The target is 7-carboxy-7-deazaguanine synthase, an enzyme on the pathway to the modified nucleoside queuosine, and the binder is a nanobody. The complexes and the binding effects described here all come from computer prediction, not from experiment, so whether any of these designs really binds is unknown.

Target sequence: MSIDAVLAEVSRHPTRQVCVTGGEPLAQKDAPQLLSALCDAGYEVALETSGALDISGVDPRVFRIMDLKAPSSGECGRNRWENLDCLTAKDEIKIVVASRNDYEWARETIGEHGLPARCPVLLSPAQGQIDPAELAEWILADGLEVRLQLQLHKVLWGNMRGK

Starting nanobody: QVQLQESGGGLVQAGSSLRLACAATGSISDFIAEGWYRQAPGKQRGMVAIIFHDGPTDYADSVKGRFTISRDNAKNTVYLQMNSLKPEDTATYYCHAITVSDGDDMLRLEIYWGQGTQVTVSS

Structure prediction before any mutation:
Amino acid sequence: MSIDAVLAEVSRHPTRQVCVTGGEPLAQKDAPQLLSALCDAGYEVALETSGALDISGVDPRVFRIMDLKAPSSGECGRNRWENLDCLTAKDEIKIVVASRNDYEWARETIGEHGLPARCPVLLSPAQGQIDPAELAEWILADGLEVRLQLQLHKVLWGNMRGK
Amino acid sequence: QVQLQESGGGLVQAGSSLRLACAATGSISDFIAEGWYRQAPGKQRGMVAIIFHDGPTDYADSVKGRFTISRDNAKNTVYLQMNSLKPEDTATYYCHAITVSDGDDMLRLEIYWGQGTQVTVSS
Repeated sequence: MSIDAVLAEVSRHPTRQVCVTGGEPLAQKDAPQLLSALCDAGYEVALETSGALDISGVDPRVFRIMDLKAPSSGECGRNRWENLDCLTAKDEIKIVVASRNDYEWARETIGEHGLPARCPVLLSPAQGQIDPAELAEWILADGLEVRLQLQLHKVLWGNMRGK
Repeated sequence: QVQLQESGGGLVQAGSSLRLACAATGSISDFIAEGWYRQAPGKQRGMVAIIFHDGPTDYADSVKGRFTISRDNAKNTVYLQMNSLKPEDTATYYCHAITVSDGDDMLRLEIYWGQGTQVTVSS
């Protein structure tokens, strides 16, 4: 991957905020160098990553949004728990919830590892697999210290449901 | 969500040609670069060929003059034409793409890999 070509294309856009994401950015050997180069060029940089790979080599200027994979993903066994030790308050943990079983797993994991004390924790409903309103109700009933991450159509959808 | 799907791999004799295709499925609109990487057993994944949005291409020294990368924008597909194949070209070939999209307050830079397709060149 040519980092110079990426920087040249990114510079054609007026925004100074960049989120590096995709299938798994850290599977690209040069991804840490790209992230640092974007920071050096004055961008505010975020990284979305699966949490299966070591995140400790990522430039500390980067906001890291790390998944923890719940059981329905089929990748729960790939979570790299050592990554929790390098998270900072500027980072975020995201858990996609597809079922009640996933929610219960998330609740237990949050408690066991004290995740809210490390960084913000976001729960996101898996599209078409669970009702976002049900997820919200579960969070409220447990008083769970998380944010509910919804897409734009949550506003539209919430209006129809509420109401 | 984007998925890259490789096709065209197989077992061929040295001196033969193959054409690999990588079709993108899902919403992929603005790529910065697409390419092919390969990984032989016991080796690191290495660049083979890259095509950039504005047309320039780059090749690994070991394939220059034998391989040609091209893109069909209408089909959202990138091709690797592999001529004069050698046993050392034996590897799993991976499609790779990096894309950019302009969100409301944020530029999203997305990095994708295909699942890989096997190319085996016998002597």

How does the starting design sit? Its long CDR3 lies along a strand of the target, and binder residues 107, 109 and 111 pair backbone to backbone with target residues Q17, C19, T21 and G23. Around that pairing, binder L107 packs on target V10, H13, T15 and V18, and binder L109 on target V6 and V20. CDR1 adds I32 against target V6 and E9, CDR2 adds F52 against target S2 and A5, and framework Y37 bonds to the backbone of target M1. This design is the first parent. Each mutant is compared with the current parent and replaces it only if it is predicted to be better.

What happens when CDR1 and CDR3 change together, as I32V + V100L + L107G? The predicted effect is strongly negative, and the parent stays. The mutant has no reliable modelled pose, so only the parent's contacts can be read. There, L107 fills a greasy spot between target V10 and V18, while V100 only grazes E9 and H13. Glycine has no side chain to fill that spot, which probably hurts, though the three mutations are not separated.

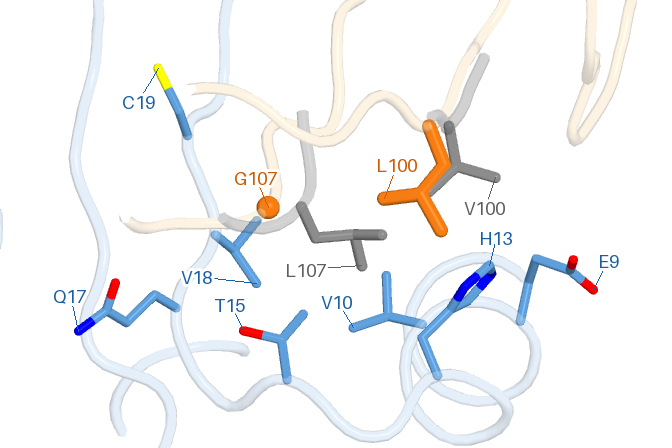
Close-up of L107G and V100L, with the mutant laid onto the parent's pose: old side chains gray, new ones orange, and target residues E9, V10, H13, T15, Q17, V18 and C19 blue. Here and below, any dashes link polar atoms that lie close in one sampled model; the description keeps to bonds found in a majority of the models.

And D105I + L107I + E110S, all within CDR3? Again the predicted effect is strongly negative, so nothing is carried forward. In the parent, D105 bonds to target T15 through its backbone, L107 packs as before, and E110 rests on target T21. The mutant's placement is too uncertain to show what replaces these contacts, and nothing here tells which mutation does the damage.

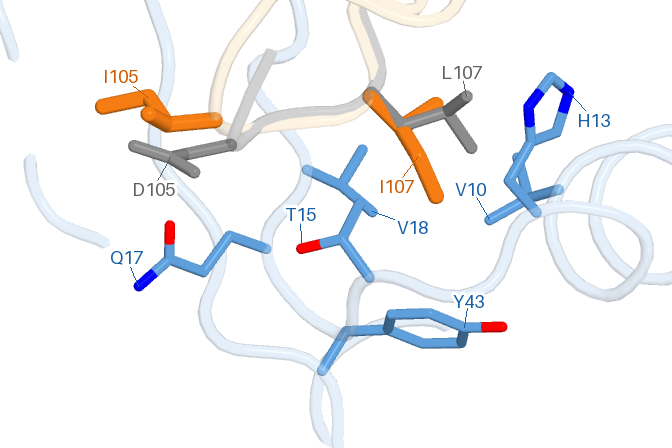
Close-up of L107I and D105I, with target residues V10, H13, T15, Q17, V18 and Y43.

How does the parent take L107M + L109P + E110D? Badly: the predicted effect is strongly negative and the parent is kept. Binder L109 sits in the middle of the strand pairing, bonded through its backbone to target C19 and T21. Proline is a poor fit for strand pairing, so L109P is a likely contributor, but the model settles on no dependable pose and the other two mutations remain possible causes.

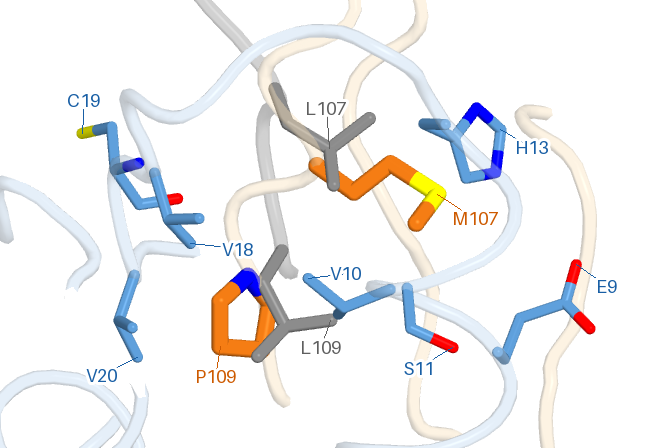
Close-up of L107M and L109P, with the mutant laid onto the parent's pose and target residues E9, V10, S11, H13, V18, C19 and V20.

Do the two ends of CDR3 tolerate H96F + I98V + Y112K? The predicted effect is strongly negative, and the parent stands. Before the change, I98 packs on target M1, Y112 lies on target G22, and H96 just grazes target Q28. These are modest contacts, and with no trustworthy pose for the mutant they do not explain so large a drop.

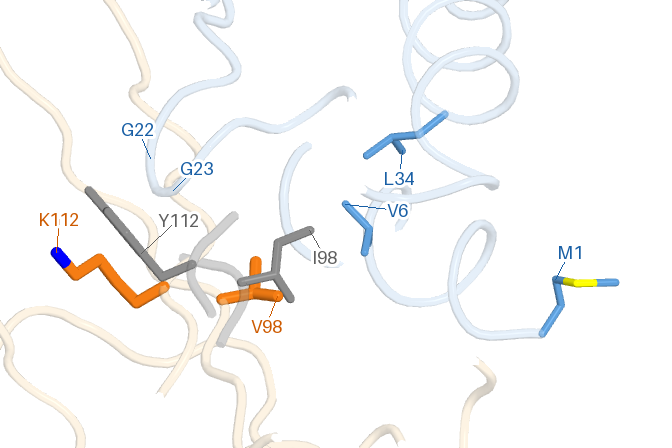
Close-up of I98V and Y112K, with target residues M1, V6, G22, G23 and L34.

What does F52R + L109Y do, pairing a CDR2 mutation with one in CDR3? The predicted effect is negative, and the parent remains. F52 loses its ring, which packs on target S2 and A5, while L109 gives up a compact side chain that packs on target V6 and V20. Tyrosine is larger and more polar, so it may not fit between those small greasy residues. The mutant's pose is unclear, and the two mutations cannot be told apart.

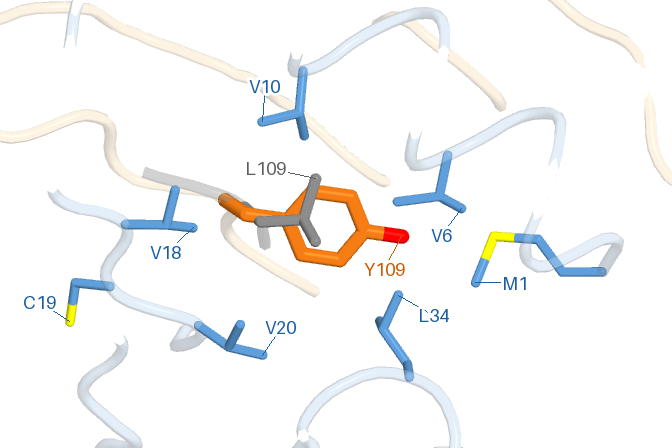
Close-up of L109Y, with target residues M1, V6, V10, V18, C19, V20 and L34.

Can CDR1 carry a charge, as in I32E + I50L? The predicted effect is strongly negative, and neither mutation is kept. Binder I32 packs on target V6 and E9, and I50, in CDR2, lightly touches target M1. Glutamate at 32 would put a negative charge near the negative E9, a plausible cause of trouble, although no firm pose confirms it.

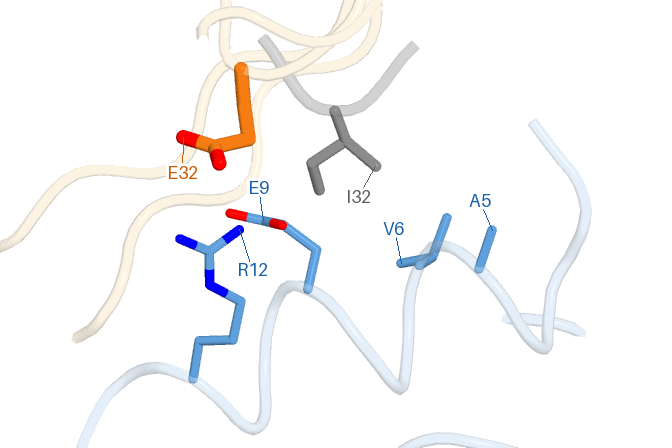
Close-up of I32E, with target residues A5, V6, E9 and R12.

How does D102E + E110T, in CDR3, compare? The predicted effect is positive, and this mutant becomes the new parent. D102 merely skims target H13, P14 and T15, whereas E102 forms an H-bond to T15. The charge is unchanged and the side chain is longer, which may be what lets it reach. T110 still packs on target T21, as E110 did. Y37 also gains an H-bond to target D30, while the backbone bond from D105 to T15 disappears. The gain belongs to the pair, not to either mutation alone.

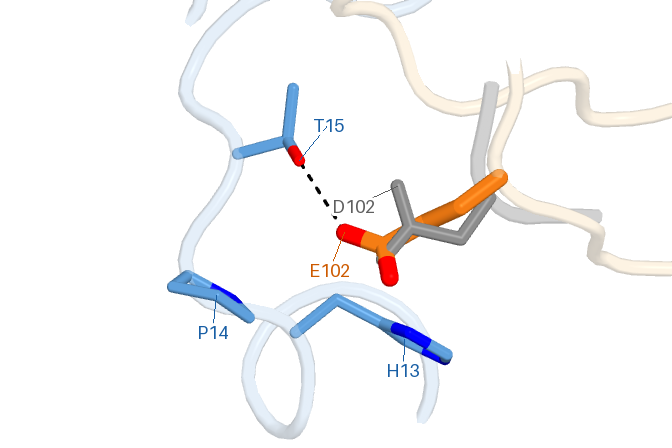
Close-up of D102E, with target residues H13, P14 and T15.

With that parent, what follows from F52L + D58R + D105E? The predicted effect is negative, and the parent holds. In CDR2, F52 packs on target S2, A5 and V6, but L52 keeps only A5. D58 packs on target M1 and bonds through its side chain to the backbone of S2, while R58 has no lasting contact. E105 does gain a backbone H-bond to target T15. The losses in CDR2 probably outweigh that gain, though R45 in the framework also loses its contacts with target A27 and K29.

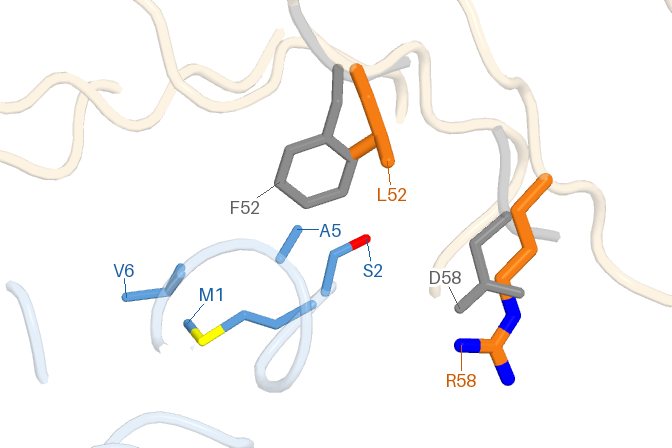
Close-up of F52L and D58R, with target residues M1, S2, A5 and V6.

Leucine and isoleucine are the same size and equally greasy, so does L107I + L109I matter? The predicted effect is positive, and both mutations are carried forward. I107 keeps target V10, H13 and V18 and adds T15. I109 goes from backbone pairing alone to packing on target V6, V10, V18, V20 and L38 as well. Isoleucine branches next to the backbone, a shape that suits strands, and that may be why it fits here. L107I also appears in the failed trio with D105I and E110S, so it does not rescue every combination.

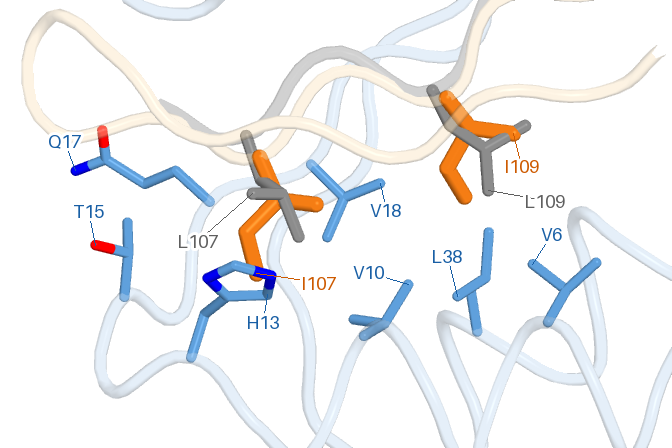
Close-up of L107I and L109I, with target residues V6, V10, H13, T15, Q17, V18 and L38.

Would larger rings add grip, as in T99D + M106W + I111F? The predicted effect is negative, so the parent is unchanged. Yet the new side chains touch more: W106 packs on target Q17 as well as C19, and F111 reaches V20, Q28 and L34 while keeping P25 and its backbone pairing. Position 99 has no steady contact either way. Meanwhile the framework loses Y37 to target D30, Q44 to K29 and R45 to A27. The bulkier rings may shift the binder enough to cost those contacts.

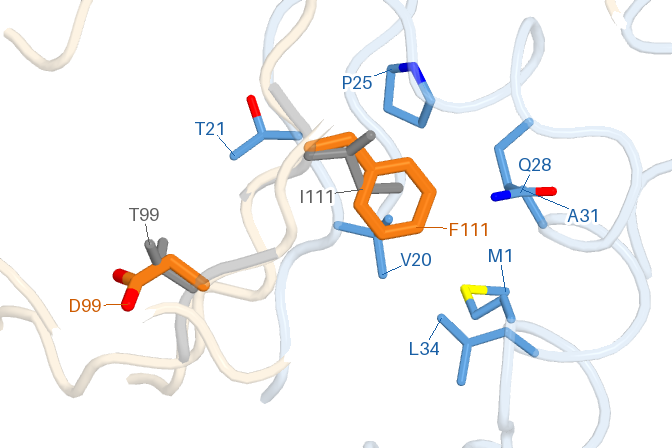
Close-up of I111F and T99D, with target residues M1, V20, T21, P25, Q28, A31 and L34.

What if three CDR3 positions all become asparagine, V100N + R108N + T110N? The predicted effect is strongly negative, and the parent is retained. N100 gains an H-bond to target E9 but loses its packing on V10. N108 now packs on target T21, while N110 only brushes it. Polar asparagine is a weak substitute for valine against a greasy V10, which may be part of the cost. The framework bond from Y37 to target D30 goes too.

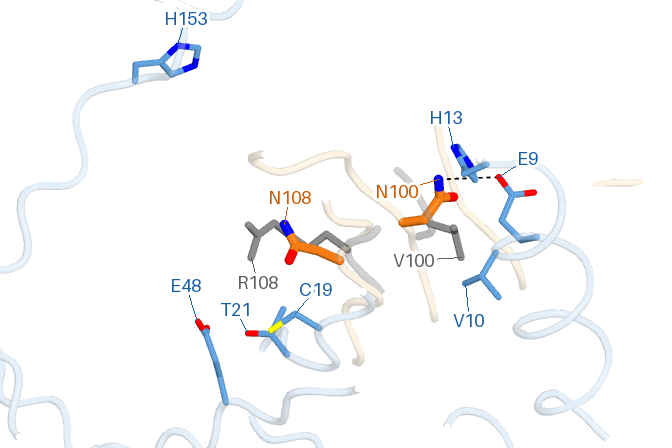
Close-up of V100N and R108N, with target residues E9, V10, H13, C19, T21, E48 and H153.

Does the phenylalanine fare differently in R108H + I111F? The predicted effect is negative, and the parent stays. R108 lightly touches target C19, T21, E48 and H153, and H108 touches only C19. F111 again spreads out, onto target M1, V20, P25, Q28 and L34, and again Y37 loses D30, Q44 loses K29 and R45 loses A27. The added bulk may once more be paid for at the framework, but histidine could share the blame.

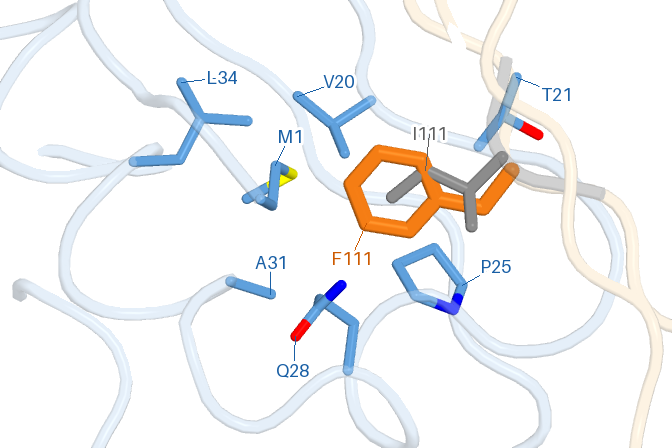
Close-up of I111F, with target residues M1, V20, T21, P25, Q28, A31 and L34.

Can D104P + I107K be absorbed? The predicted effect is strongly negative, and neither mutation is kept. The parent's D104 bonds to target H153, which proline's side chain cannot do, and I107 packs on V10, H13, T15 and V18. Lysine brings a positive charge into that largely greasy contact, a likely problem, but the model gives no secure pose to check.

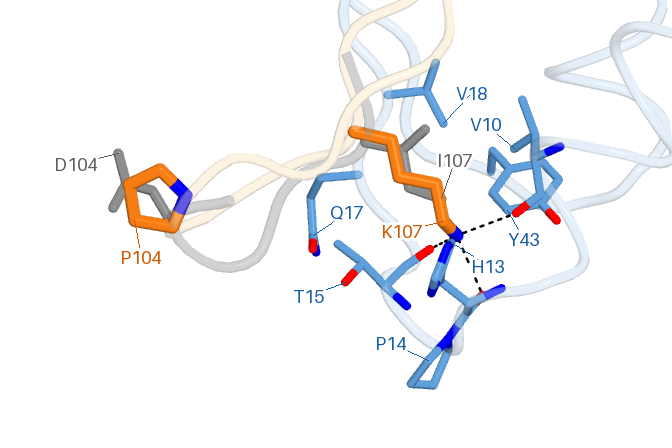
Close-up of I107K and D104P, with target residues V10, H13, P14, T15, Q17, V18 and Y43.

And D105R + I107Y? Here too the predicted effect is strongly negative, leaving the parent in place. D105 only grazes target T15 and Q17, so the more exposed loss is at 107, where tyrosine is probably too large for the space isoleucine fills. Without a reliable pose, D105R cannot be cleared.

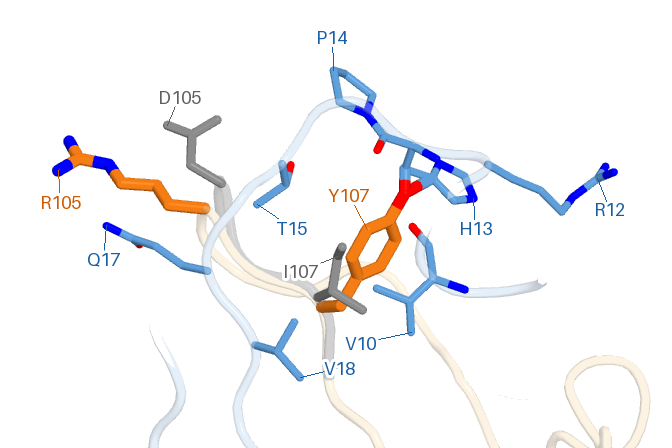
Close-up of I107Y and D105R, with target residues V10, R12, H13, P14, T15, Q17 and V18.

Since target E9 is negative, does V100K + R108Q profit from it? The predicted effect is strongly negative, and the parent survives. K100 does form a salt bridge with target E9 and an H-bond to H13, and Q108 packs on T21. Contact with target V10 is lost, however, as are Y37 to D30 and the R45 contacts with A27. The new charge pair apparently does not repay what is lost.

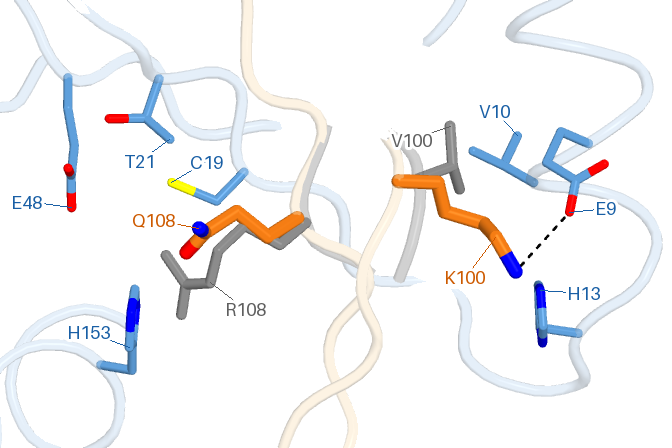
Close-up of V100K and R108Q, with target residues E9, V10, H13, C19, T21, E48 and H153.

What comes of trimming CDR2 and CDR3 with F52T + D105G + M106I? The predicted effect is positive, and this mutant is the new parent. T52 only grazes target S2 and A5, where F52 packed, and G105 touches T15 and Q17 as lightly as D105 did. I106 leaves target C19 and packs on W157, a greasy match that may help. Y37 also gains contacts with target M1 and Q28. Which of the three mutations matters most is not shown.

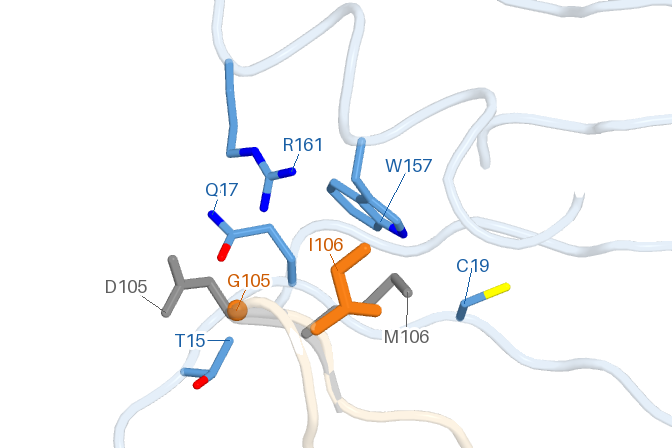
Close-up of M106I and D105G, with target residues T15, Q17, C19, W157 and R161.

Does R108H + I111F behave differently in this new setting? The predicted effect is negative, and the parent is kept. R108 now packs on target H153 and bonds to its backbone, but H108 just brushes it. F111 gains the same broad contacts as before, while Y37 loses D30 and its packing on M1, and Q44 loses its bond to the backbone of L26. The shorter histidine may simply fail to hold H153.

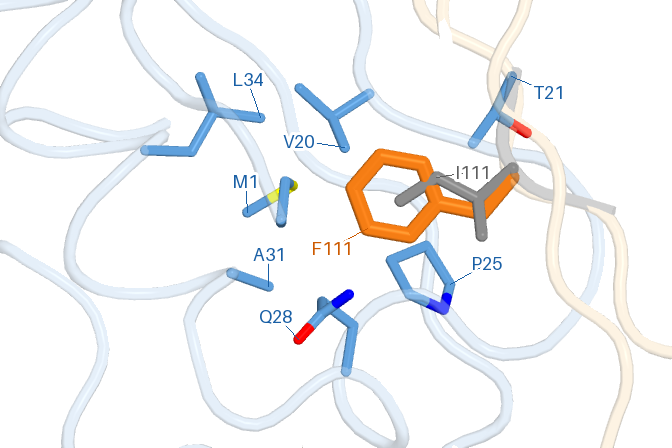
Close-up of I111F, with target residues M1, V20, T21, P25, Q28, A31 and L34.

How about G105Y + I106T + I107K? The predicted effect is strongly negative, and the parent is unchanged. At stake are I106 on target W157 and I107 on V10, H13, T15 and V18. Charged lysine is again a poor match for the greasy part of that surface, though its partners may contribute and the mutant's pose is not dependable.

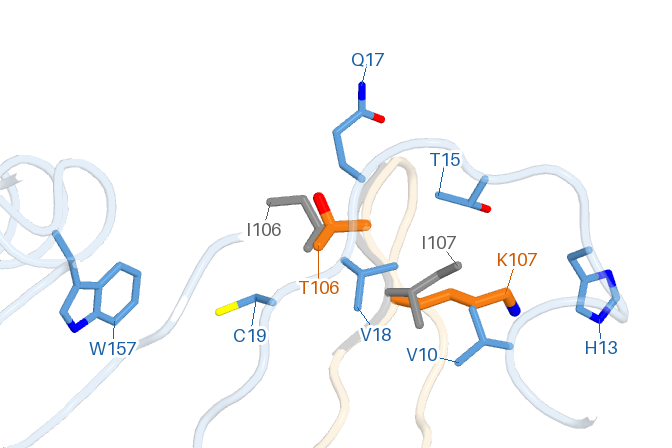
Close-up of I107K and I106T, with target residues V10, H13, T15, Q17, V18, C19 and W157.

Which design is best overall? It is the last parent, which carries F52T + D102E + D105G + M106I + L107I + L109I + E110T, and its predicted effect relative to the starting design is strongly positive.

Best nanobody: QVQLQESGGGLVQAGSSLRLACAATGSISDFIAEGWYRQAPGKQRGMVAIITHDGPTDYADSVKGRFTISRDNAKNTVYLQMNSLKPEDTATYYCHAITVSEGDGIIRITIYWGQGTQVTVSS

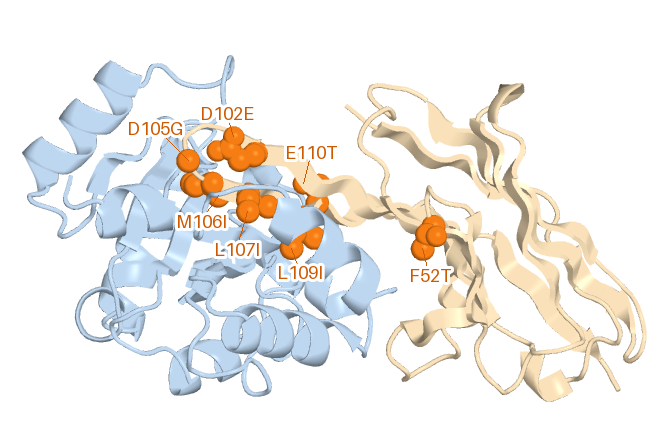
The whole final complex, with the target pale blue, the binder pale orange, and the side chains that differ from the start shown as orange spheres.

What, then, does this target want from a binder? The predictions favor a CDR3 strand that pairs with target residues 17 to 23 and carries compact, greasy side chains at 107 and 109. Isoleucine does best at both. Glycine, methionine, lysine and tyrosine at 107, and proline and tyrosine at 109, all appear in losing mutants, though always with other mutations. At 111, isoleucine is the safer choice, since phenylalanine loses in all three combinations despite touching more of the target.

Around this core, valine at 100 suits target V10 and E9 better than leucine, asparagine or lysine in the combinations tried. Glutamate at 102 can bond to target T15, isoleucine at 106 can pack on W157, and arginine at 108 can hold H153. A greasy residue at 32 fits beside target V6, where a negative charge would face E9. Position 105 is best kept small, and threonine at 52 is acceptable in the best design even though it touches little. The framework matters as well: Y37, Q44 and R45 hold target residues from M1 to D30, and several losing mutants give up part of that grip. The predictions therefore favor compact, greasy side chains along the strand, and caution against charge, proline or extra bulk there, even when a mutation seems to add contacts.